The target was the ribonuclease P protein component from Salibacterium.

Target sequence: MKKAYRIKKNHEFSRIFEKGRSSANRQFVIYVMDNSRNDYYRTGLTVSRKMGNAVTRNRIKRLLREVLRDIDSQIEVGRDYIIIARKPVADMDYAQIKKSLKHVMNVAGVLRKRDNHK

Starting nanobody, numbered sequentially along the chain: QVQLQESGGGSVQAGGSLKLSCAASGRTSSIAAYGWFRQAPGQDREFVATIFLGDFTAYADSVKGRFTISRDNAKNTGYLQMNSLKPEDTAVYYCAAGLLSTGRRYGSSLYWGQGTQVTVSS

The two are predicted to dock like this:
């Protein structure tokens, strides 16, 4: 899928800020940037220190990575994403996270149009 | 329709501090991010710092540890605390803001301030 889904360089952050688009729900904020030169997508995941202790933050990061792997084929390629977990995510399980993350990605228009019931 | 007004620029000696403010007005319903950029004479505009909704911050390597970005959502204002200033920090500093998109497939436009001069003398 991709090797470079960690966005750390100054030029990457300025590009995200200058050219990115944002969407949100109560649980997530997502930034979407063009990557149309490539046939893959990249993701950056952020979980605030204010969300909880290291155990909580690591659990949430693990669940987000698992959800992204689960829905990988539904995610539009040729895009870069930053996914920011908001405070309510600290109390959520896998199923709740998957539902909410898919929702915000649908709001952002980055899921394939096919409606897959369950 | 967001207007940004920077303030707090000026001249300081090397090692000094300045705090920049970026007051947003107009339709500021949900600012998703504040960013600071700078441009020195004869140089391209460069990224300095950003703070996203959800407590995510990022800094240019050249300012990390010396500058702190923050925001006050109640006041619709972003801030850049600049400590341990060096002559190479001399530049016009620009605030930028992006709005959170609600219910739409496309994000909001990026809005820019007019810039404020920071001059650091040795």
């Amino acid at each position: 899928m991709k090797k470079a889904y960690r966005i750390k360089k100054n030029h990457e952050f300025s590009r995200i800020f200058e050219k990115g688009r944002s969407s949100a729900n109560r649980q997530f904020v997502i930034y979407v940037m063009d990557n149309s030169r490539n046939d893959y997508y990249r993701t950056g995941l952020t979980v605030s220190r204010k969300m909880g202790n290291a155990v909580t933050r690591n659990r949430i990061k693990r669940l987000l990575r698992e959800v992204l792997r689960d829905i990988d084929s539904q995610i539009e390629v040729g895009r870069d994403y930053i996914i920011i977990a908001r405070k309510p995510v600290a109390d959520m399980d896998y199923a709740q996270i998957k539902k909410s993350l898919k929702h915000v990605m649908n709001v952002a228009g980055v899921l394939r149009k096919r409606d897959n019931h369950k | 329709q967001v207007q940004l007004q920077e303030s707090g620029g000026g001249s300081v000696q090397a090692g000094g501090s300045l705090k920049l403010s970026c007051a947003a007005s107009g339709r500021t319903s949900s600012i998703a991010a504040y960013g600071w950029f700078r441009q020195a004479p004869g140089q391209d505009r460069e990224f300095v710092a950003t703070i996203f909704l959800g407590d995510f911050t990022a800094y240019a390597d050249s300012v990390k540890g010396r500058f702190t970005i923050s925001r006050d959502n109640a006041k619709n204002t972003g801030y850049l605390q600049m400590n341990s200033l060096k002559p190479e920090d001399t530049a016009v500093y620009y605030c930028a803001a992006g709005l959170l998109s609600t219910g739409r497939r496309y994000g909001s436009s990026l809005y820019w301030g007019q810039g404020t001069q920071v001059t650091v003398s040795s």

All structures and binding outcomes described here were computed rather than measured.

The first variant combined F to I at position 52, A to G at 97, L to V at 100 and R to F at 104, and was notable for greatly impairing predicted binding. Binder F52 had rested against target I16, Y31 and I84, and binder L100 against target S22, S23 and A24. Smaller side chains may have filled these sites poorly, but the variant could not be placed reliably on the target. The starting sequence remained the working design.

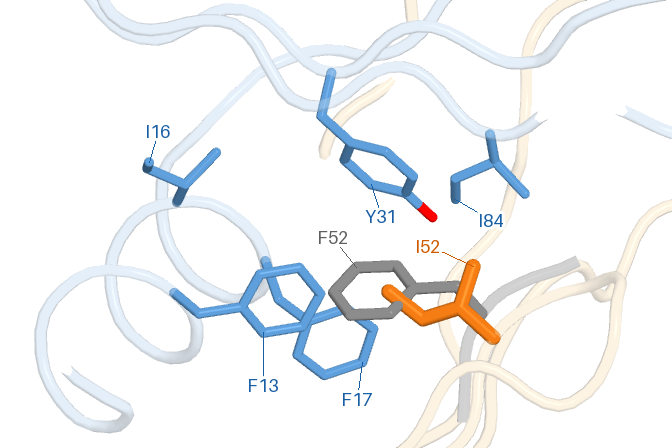
F to I at position 52 near target I16, Y31 and I84, with the old side chain gray, the new one orange and target residues blue. Only one of the repeated predictions is pictured each time, with dashes for its possible hydrogen bonds; a bond that most other predictions lack is treated as absent in the text.

A to S at position 32, G to E at 54, G to K at 98 and S to T at 109 appeared beneficial to predicted binding. Both glycines had only grazed the target. In CDR2, E54 now formed a hydrogen bond to target S48 and a salt bridge with target R86. In CDR3, K98 bonded to the backbone of target F17, E18 and G20, at a helix end where exposed carbonyls would suit a positive charge. Binder S32 added a hydrogen bond to target S22, while binder T109 made little contact. The new polar interactions probably contributed jointly, and all four edits entered the working design.

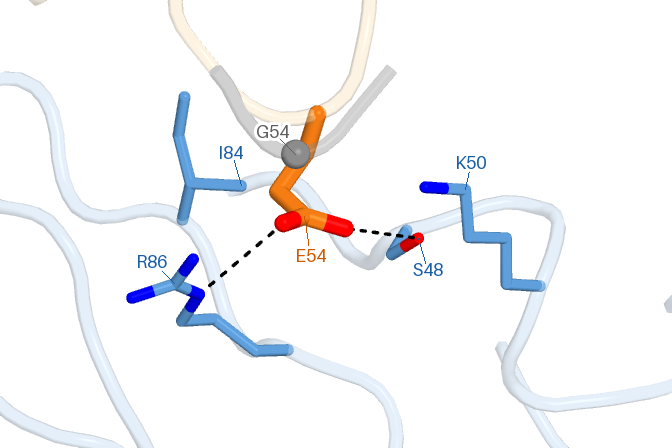
G to E at position 54, with target S48, K50, I84 and R86.

With L to M at position 99, L to W at 100 and R to K at 104, the modelled interaction lost strength against the working design. Binder M99 kept the backbone bond to target S22, and binder W100 extended to target V29. However, the salt bridges from binder 104 to target E76 and from binder E54 to target R86 disappeared. No single cause could be isolated, and the edits were dropped.

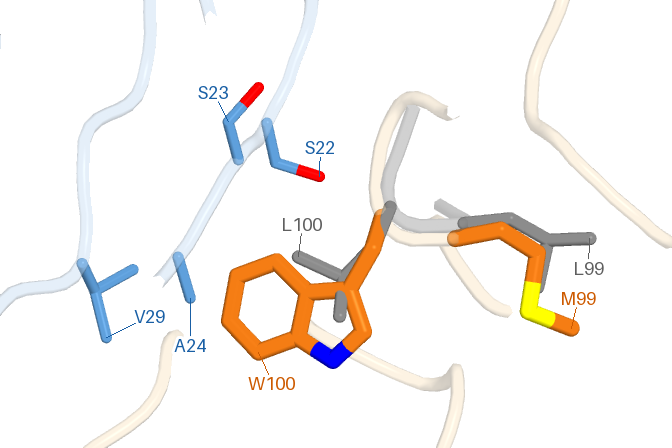
L to W at position 100 and L to M at 99, beside target S22, S23, A24 and V29.

Y to F at position 106 and T to A at 109 merited attention because they impaired predicted binding. Binder F106 settled against target R21 and D34, while binder A109 lost a faint contact with target G20. Hydrogen bonds elsewhere were rearranged, with binder L53 losing its backbone bond to target Y31, which may have offset the added packing. Neither edit was kept.

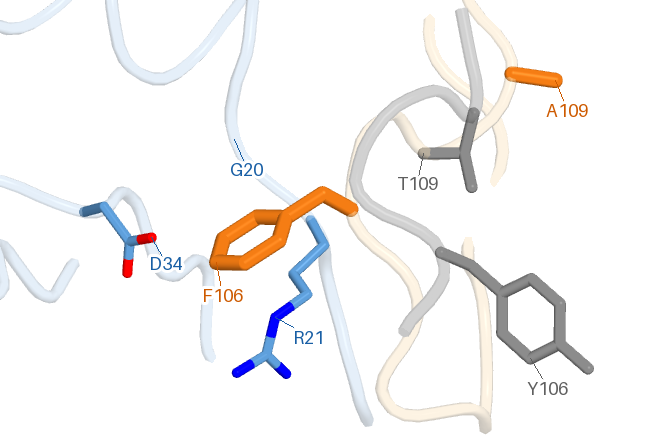
Y to F at position 106 and T to A at 109, with target G20, R21 and D34.

E to G at position 54, S to T at 101 and T to S at 109 appeared detrimental to computed binding and were discarded. Binder G54 bonded to target S48 through its backbone, but gave up the packing against target I84 and the salt bridge with target R86. Since binder positions 101 and 109 retained their contacts, removal of the glutamate was the likeliest cause.

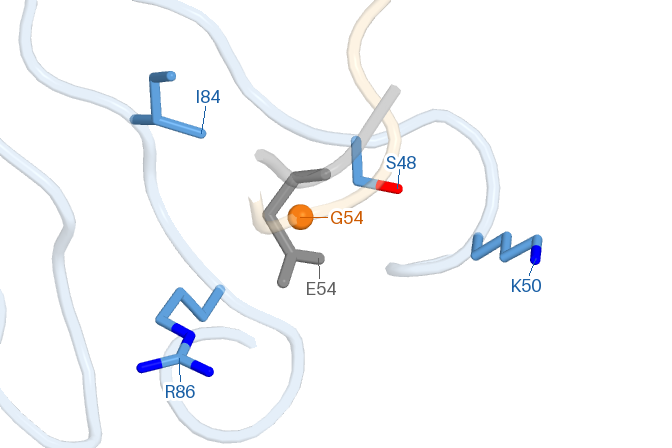
E to G at position 54, near target S48, K50, I84 and R86.

The variant carrying F to Y at position 52, A to Y at 58 and G to F at 103 made a weaker predicted interaction than the working design, which was retained. Neither tyrosine found a new partner. Binder F103 met target G109 but lacked the glycine's backbone bonds to target R21 and V107, perhaps because the loop could no longer adopt the same shape.

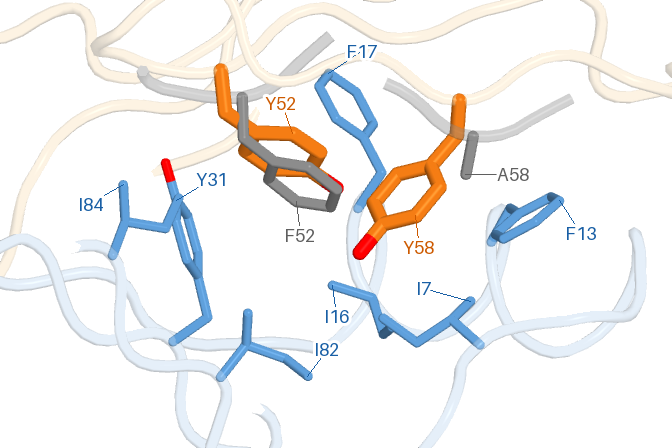
F to Y at position 52 and A to Y at 58, among target F13, F17 and Y31.

F to W at position 52, T to G at 102 and Y to R at 106 were of interest because they reduced predicted binding. Binder W52 added contacts with target F13 and I16, binder G102 stayed peripheral, and binder R106 lost the tyrosine's glancing contact with target R21. These contacts did not explain the decline. The edits were set aside.

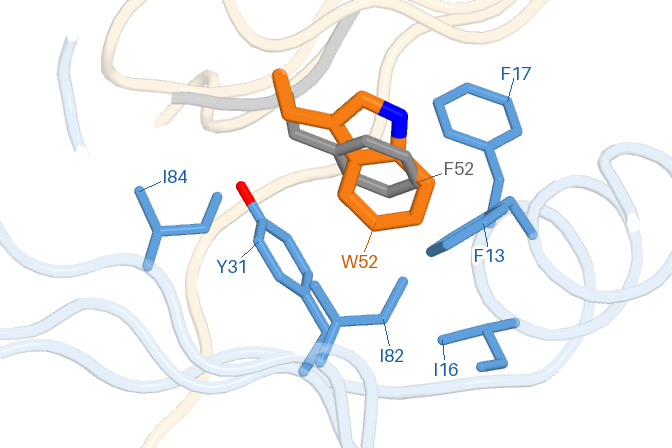
F to W at position 52, with target F13, I16, F17 and Y31.

T to W at position 50, F to W at 52, F to S at 56 and S to W at 101 appeared harmful to modelled binding and were not retained. Binder F56 had covered target F13, T46, I82 and I84, whereas serine scarcely reached the surface. Each tryptophan found contacts, but the nanobody shifted and its S32 lost packing against target Y31. Added bulk apparently could not compensate for the vacated hydrophobic patch.

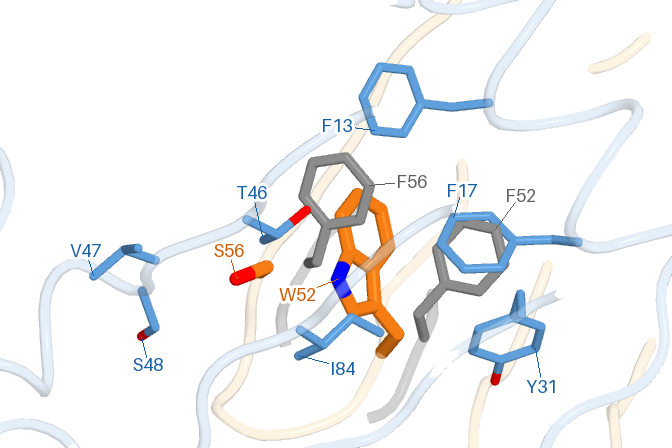
F to W at position 52 and F to S at 56, near target F13, F17, T46 and I84.

After F to I at position 52, K to R at 98 and T to N at 102, the predicted interaction lost much of its strength, and the working design stood. Binder I52 no longer reached target F17, binder R98 lacked the bond to the backbone of target E18, and binder N102 had no stable partner. Isoleucine at 52 had now featured in two large losses, suggesting that the target's F17 and Y31 favored an aromatic neighbor.

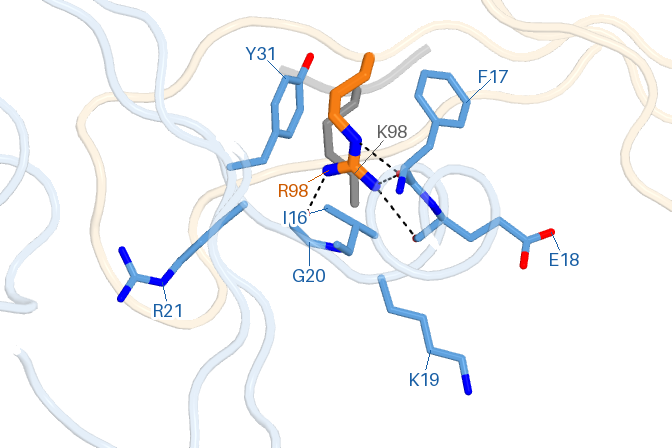
K to R at position 98, with target F17, E18, G20 and Y31.

A to W at position 97, T to V at 102 and R to D at 104 deserved a look, as they weakened predicted binding. Binder W97 only brushed target F17, as alanine had. Binder D104 lost the salt bridge with target E76, and binder G103 lost its backbone bond to target V107, possibly reflecting a disturbed CDR3. None of the edits was carried forward.

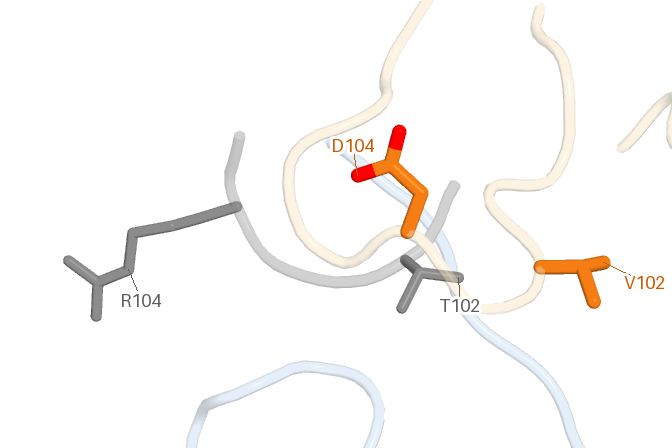
R to D at position 104 and T to V at 102, with the old binder overlaid on the new pose and no target residue close enough to draw.

A to N at position 58, R to K at 104 and Y to P at 106 appeared favorable to predicted binding and joined the working design. Binder N58 lay against target F13, as alanine had, while binder K104 and P106 made no lasting target contact. The contacts left the gain unexplained, although the salt bridge to target E76 was evidently dispensable in this combination.

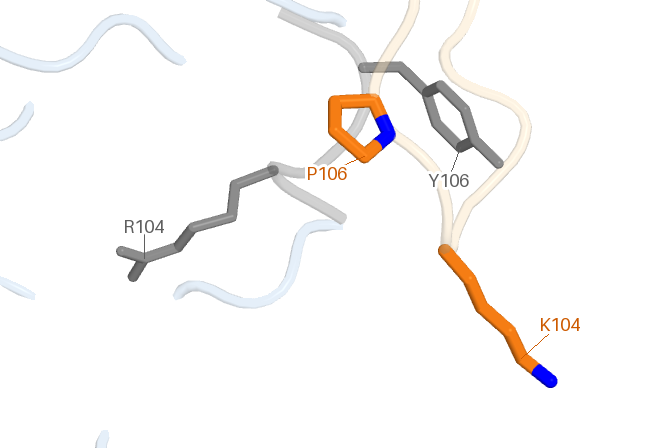
R to K at position 104 and Y to P at 106, with the old binder superposed on the new pose and no target residue within drawing range.

With L to F at positions 53 and 100, the modelled interaction gained strength over the working design, and both edits were adopted. Binder F53 preserved the leucine's contacts with target V29, Y31 and I84 and also reached target R86. Binder F100 still lay along target S22 to A24 and now touched target V29. The flat rings plausibly covered these strands more fully, although their contributions were not separated.

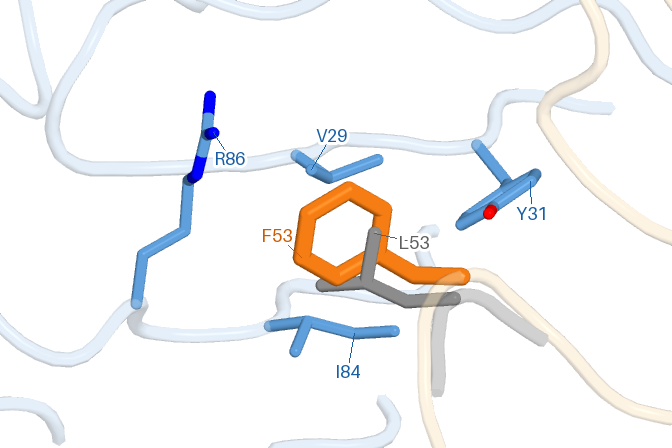
L to F at position 53, beside target V29, Y31, I84 and R86.

F to S at position 53 and L to S at 110 were instructive because they severely impaired predicted binding. Binder S53 retained contact only with target I84, and binder S110 largely withdrew from target F17 and E18. Small polar side chains probably left both patches poorly covered. The variant was rejected.

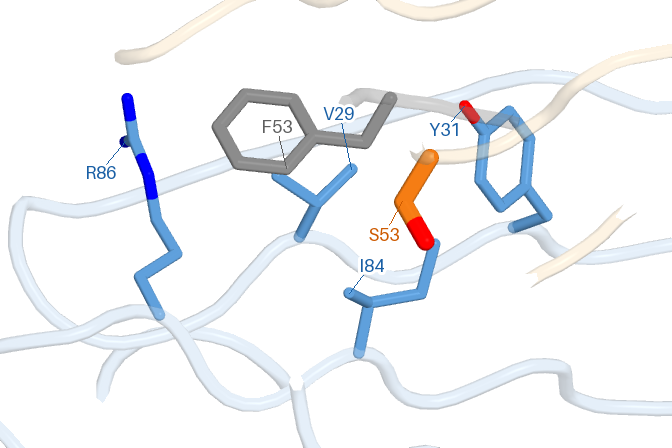
F to S at position 53, with target V29, Y31, I84 and R86.

G to L at position 35 and D to L at 55 appeared highly detrimental to computed binding and were dropped. Binder L55 lay against target T46, lacking the aspartate's hydrogen bond to the backbone of target R49. The nanobody shifted, and its S32 lost hold of target S22 and Y31. Binder L35 had no persistent target contact, but may have crowded neighbors accommodated by glycine.

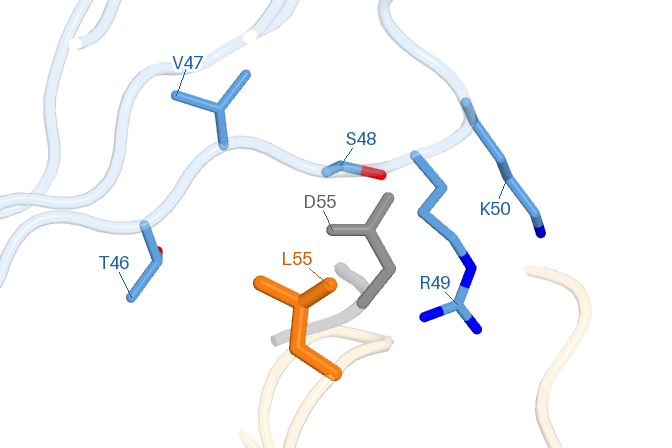
D to L at position 55, alongside target T46 to K50.

The variant with F to Y at position 53 and F to I at 100 roughly kept the predicted strength of the working design, without replacing it. Binder Y53 preserved the ring contacts and added a hydrogen bond to target R86. Binder I100, however, only skimmed target S22 to A24, and binder L99 lost its backbone bond to target S22. A gain and a loss may have cancelled.

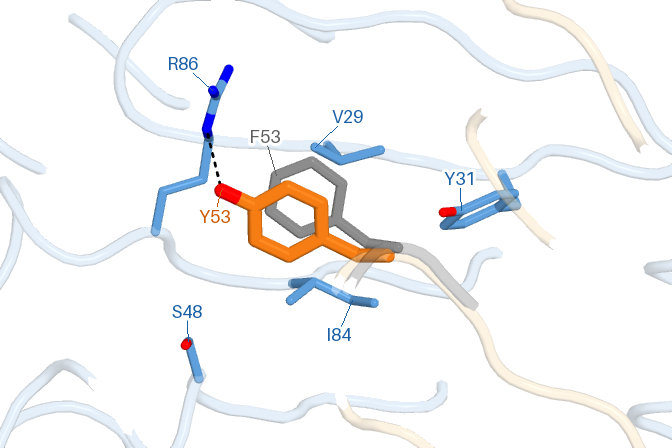
F to Y at position 53, near target V29, Y31, I84 and R86.

Y to W at position 34, F to Y at 52, N to Y at 58 and Y to F at 59 warranted notice because they lowered predicted binding. Binder Y52 gained hydrogen bonds to the backbone of target F13 and F17, binder Y58 reached target N10, and the other edited positions kept their contacts. These changes offered no clear explanation, though burying a hydroxyl can cost more than its bonds repay. The edits were not kept.

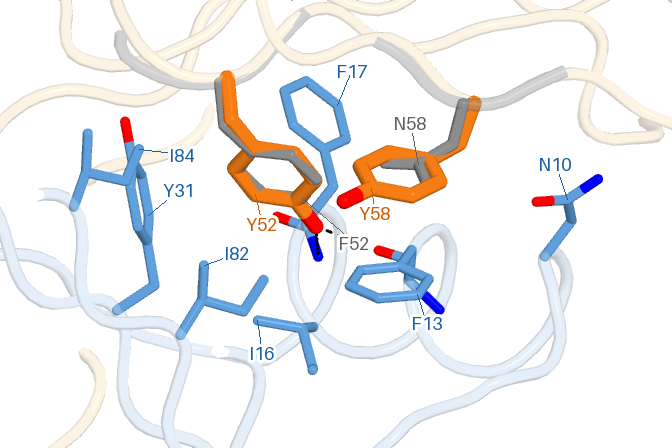
F to Y at position 52 and N to Y at 58, with target N10, F13, F17 and Y31.

The best design overall, predicted to bind far better than the start, carried the new residues S32, F53, E54, N58, K98, F100, K104, P106 and T109.

Final sequence: QVQLQESGGGSVQAGGSLKLSCAASGRTSSISAYGWFRQAPGQDREFVATIFFEDFTNYADSVKGRFTISRDNAKNTGYLQMNSLKPEDTAVYYCAAKLFSTGKRPGSTLYWGQGTQVTVSS

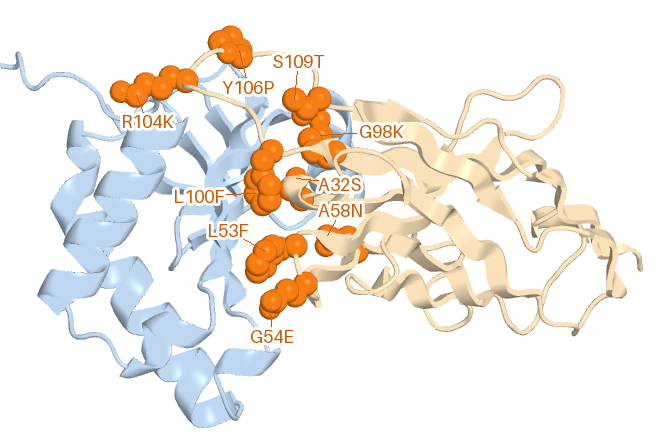
The whole final complex, with the target pale blue, the binder pale orange and side chains that differ from the start as orange spheres.

Taken together, the predictions favored a binder that covered the target's F13, F17, V29, Y31, I82 and I84 with aromatic CDR2 side chains: phenylalanine at 52 and 56, and phenylalanine or possibly tyrosine at 53. Binder F37 and L110 extended this cover over target F17 and E18, while phenylalanine at binder position 100 suited the target strand from S22 to A24. Around this core, the favored residues were polar: serine at 32 for target S22, glutamate at 54 for target S48 and a nearby cation (K50 in the final model, R86 earlier), aspartate at 55 for the backbone of target R49, and lysine at 98 for the helix end at target F17. Backbone bonds from binder 99 and 101 also held target S22. Because edits always came in groups, these preferences remained inferences. With that caution, the predictions argued against replacing binder F52, shrinking 53, 56 or 110 to serine, enlarging binder G35, or adding tryptophans merely to make more contact.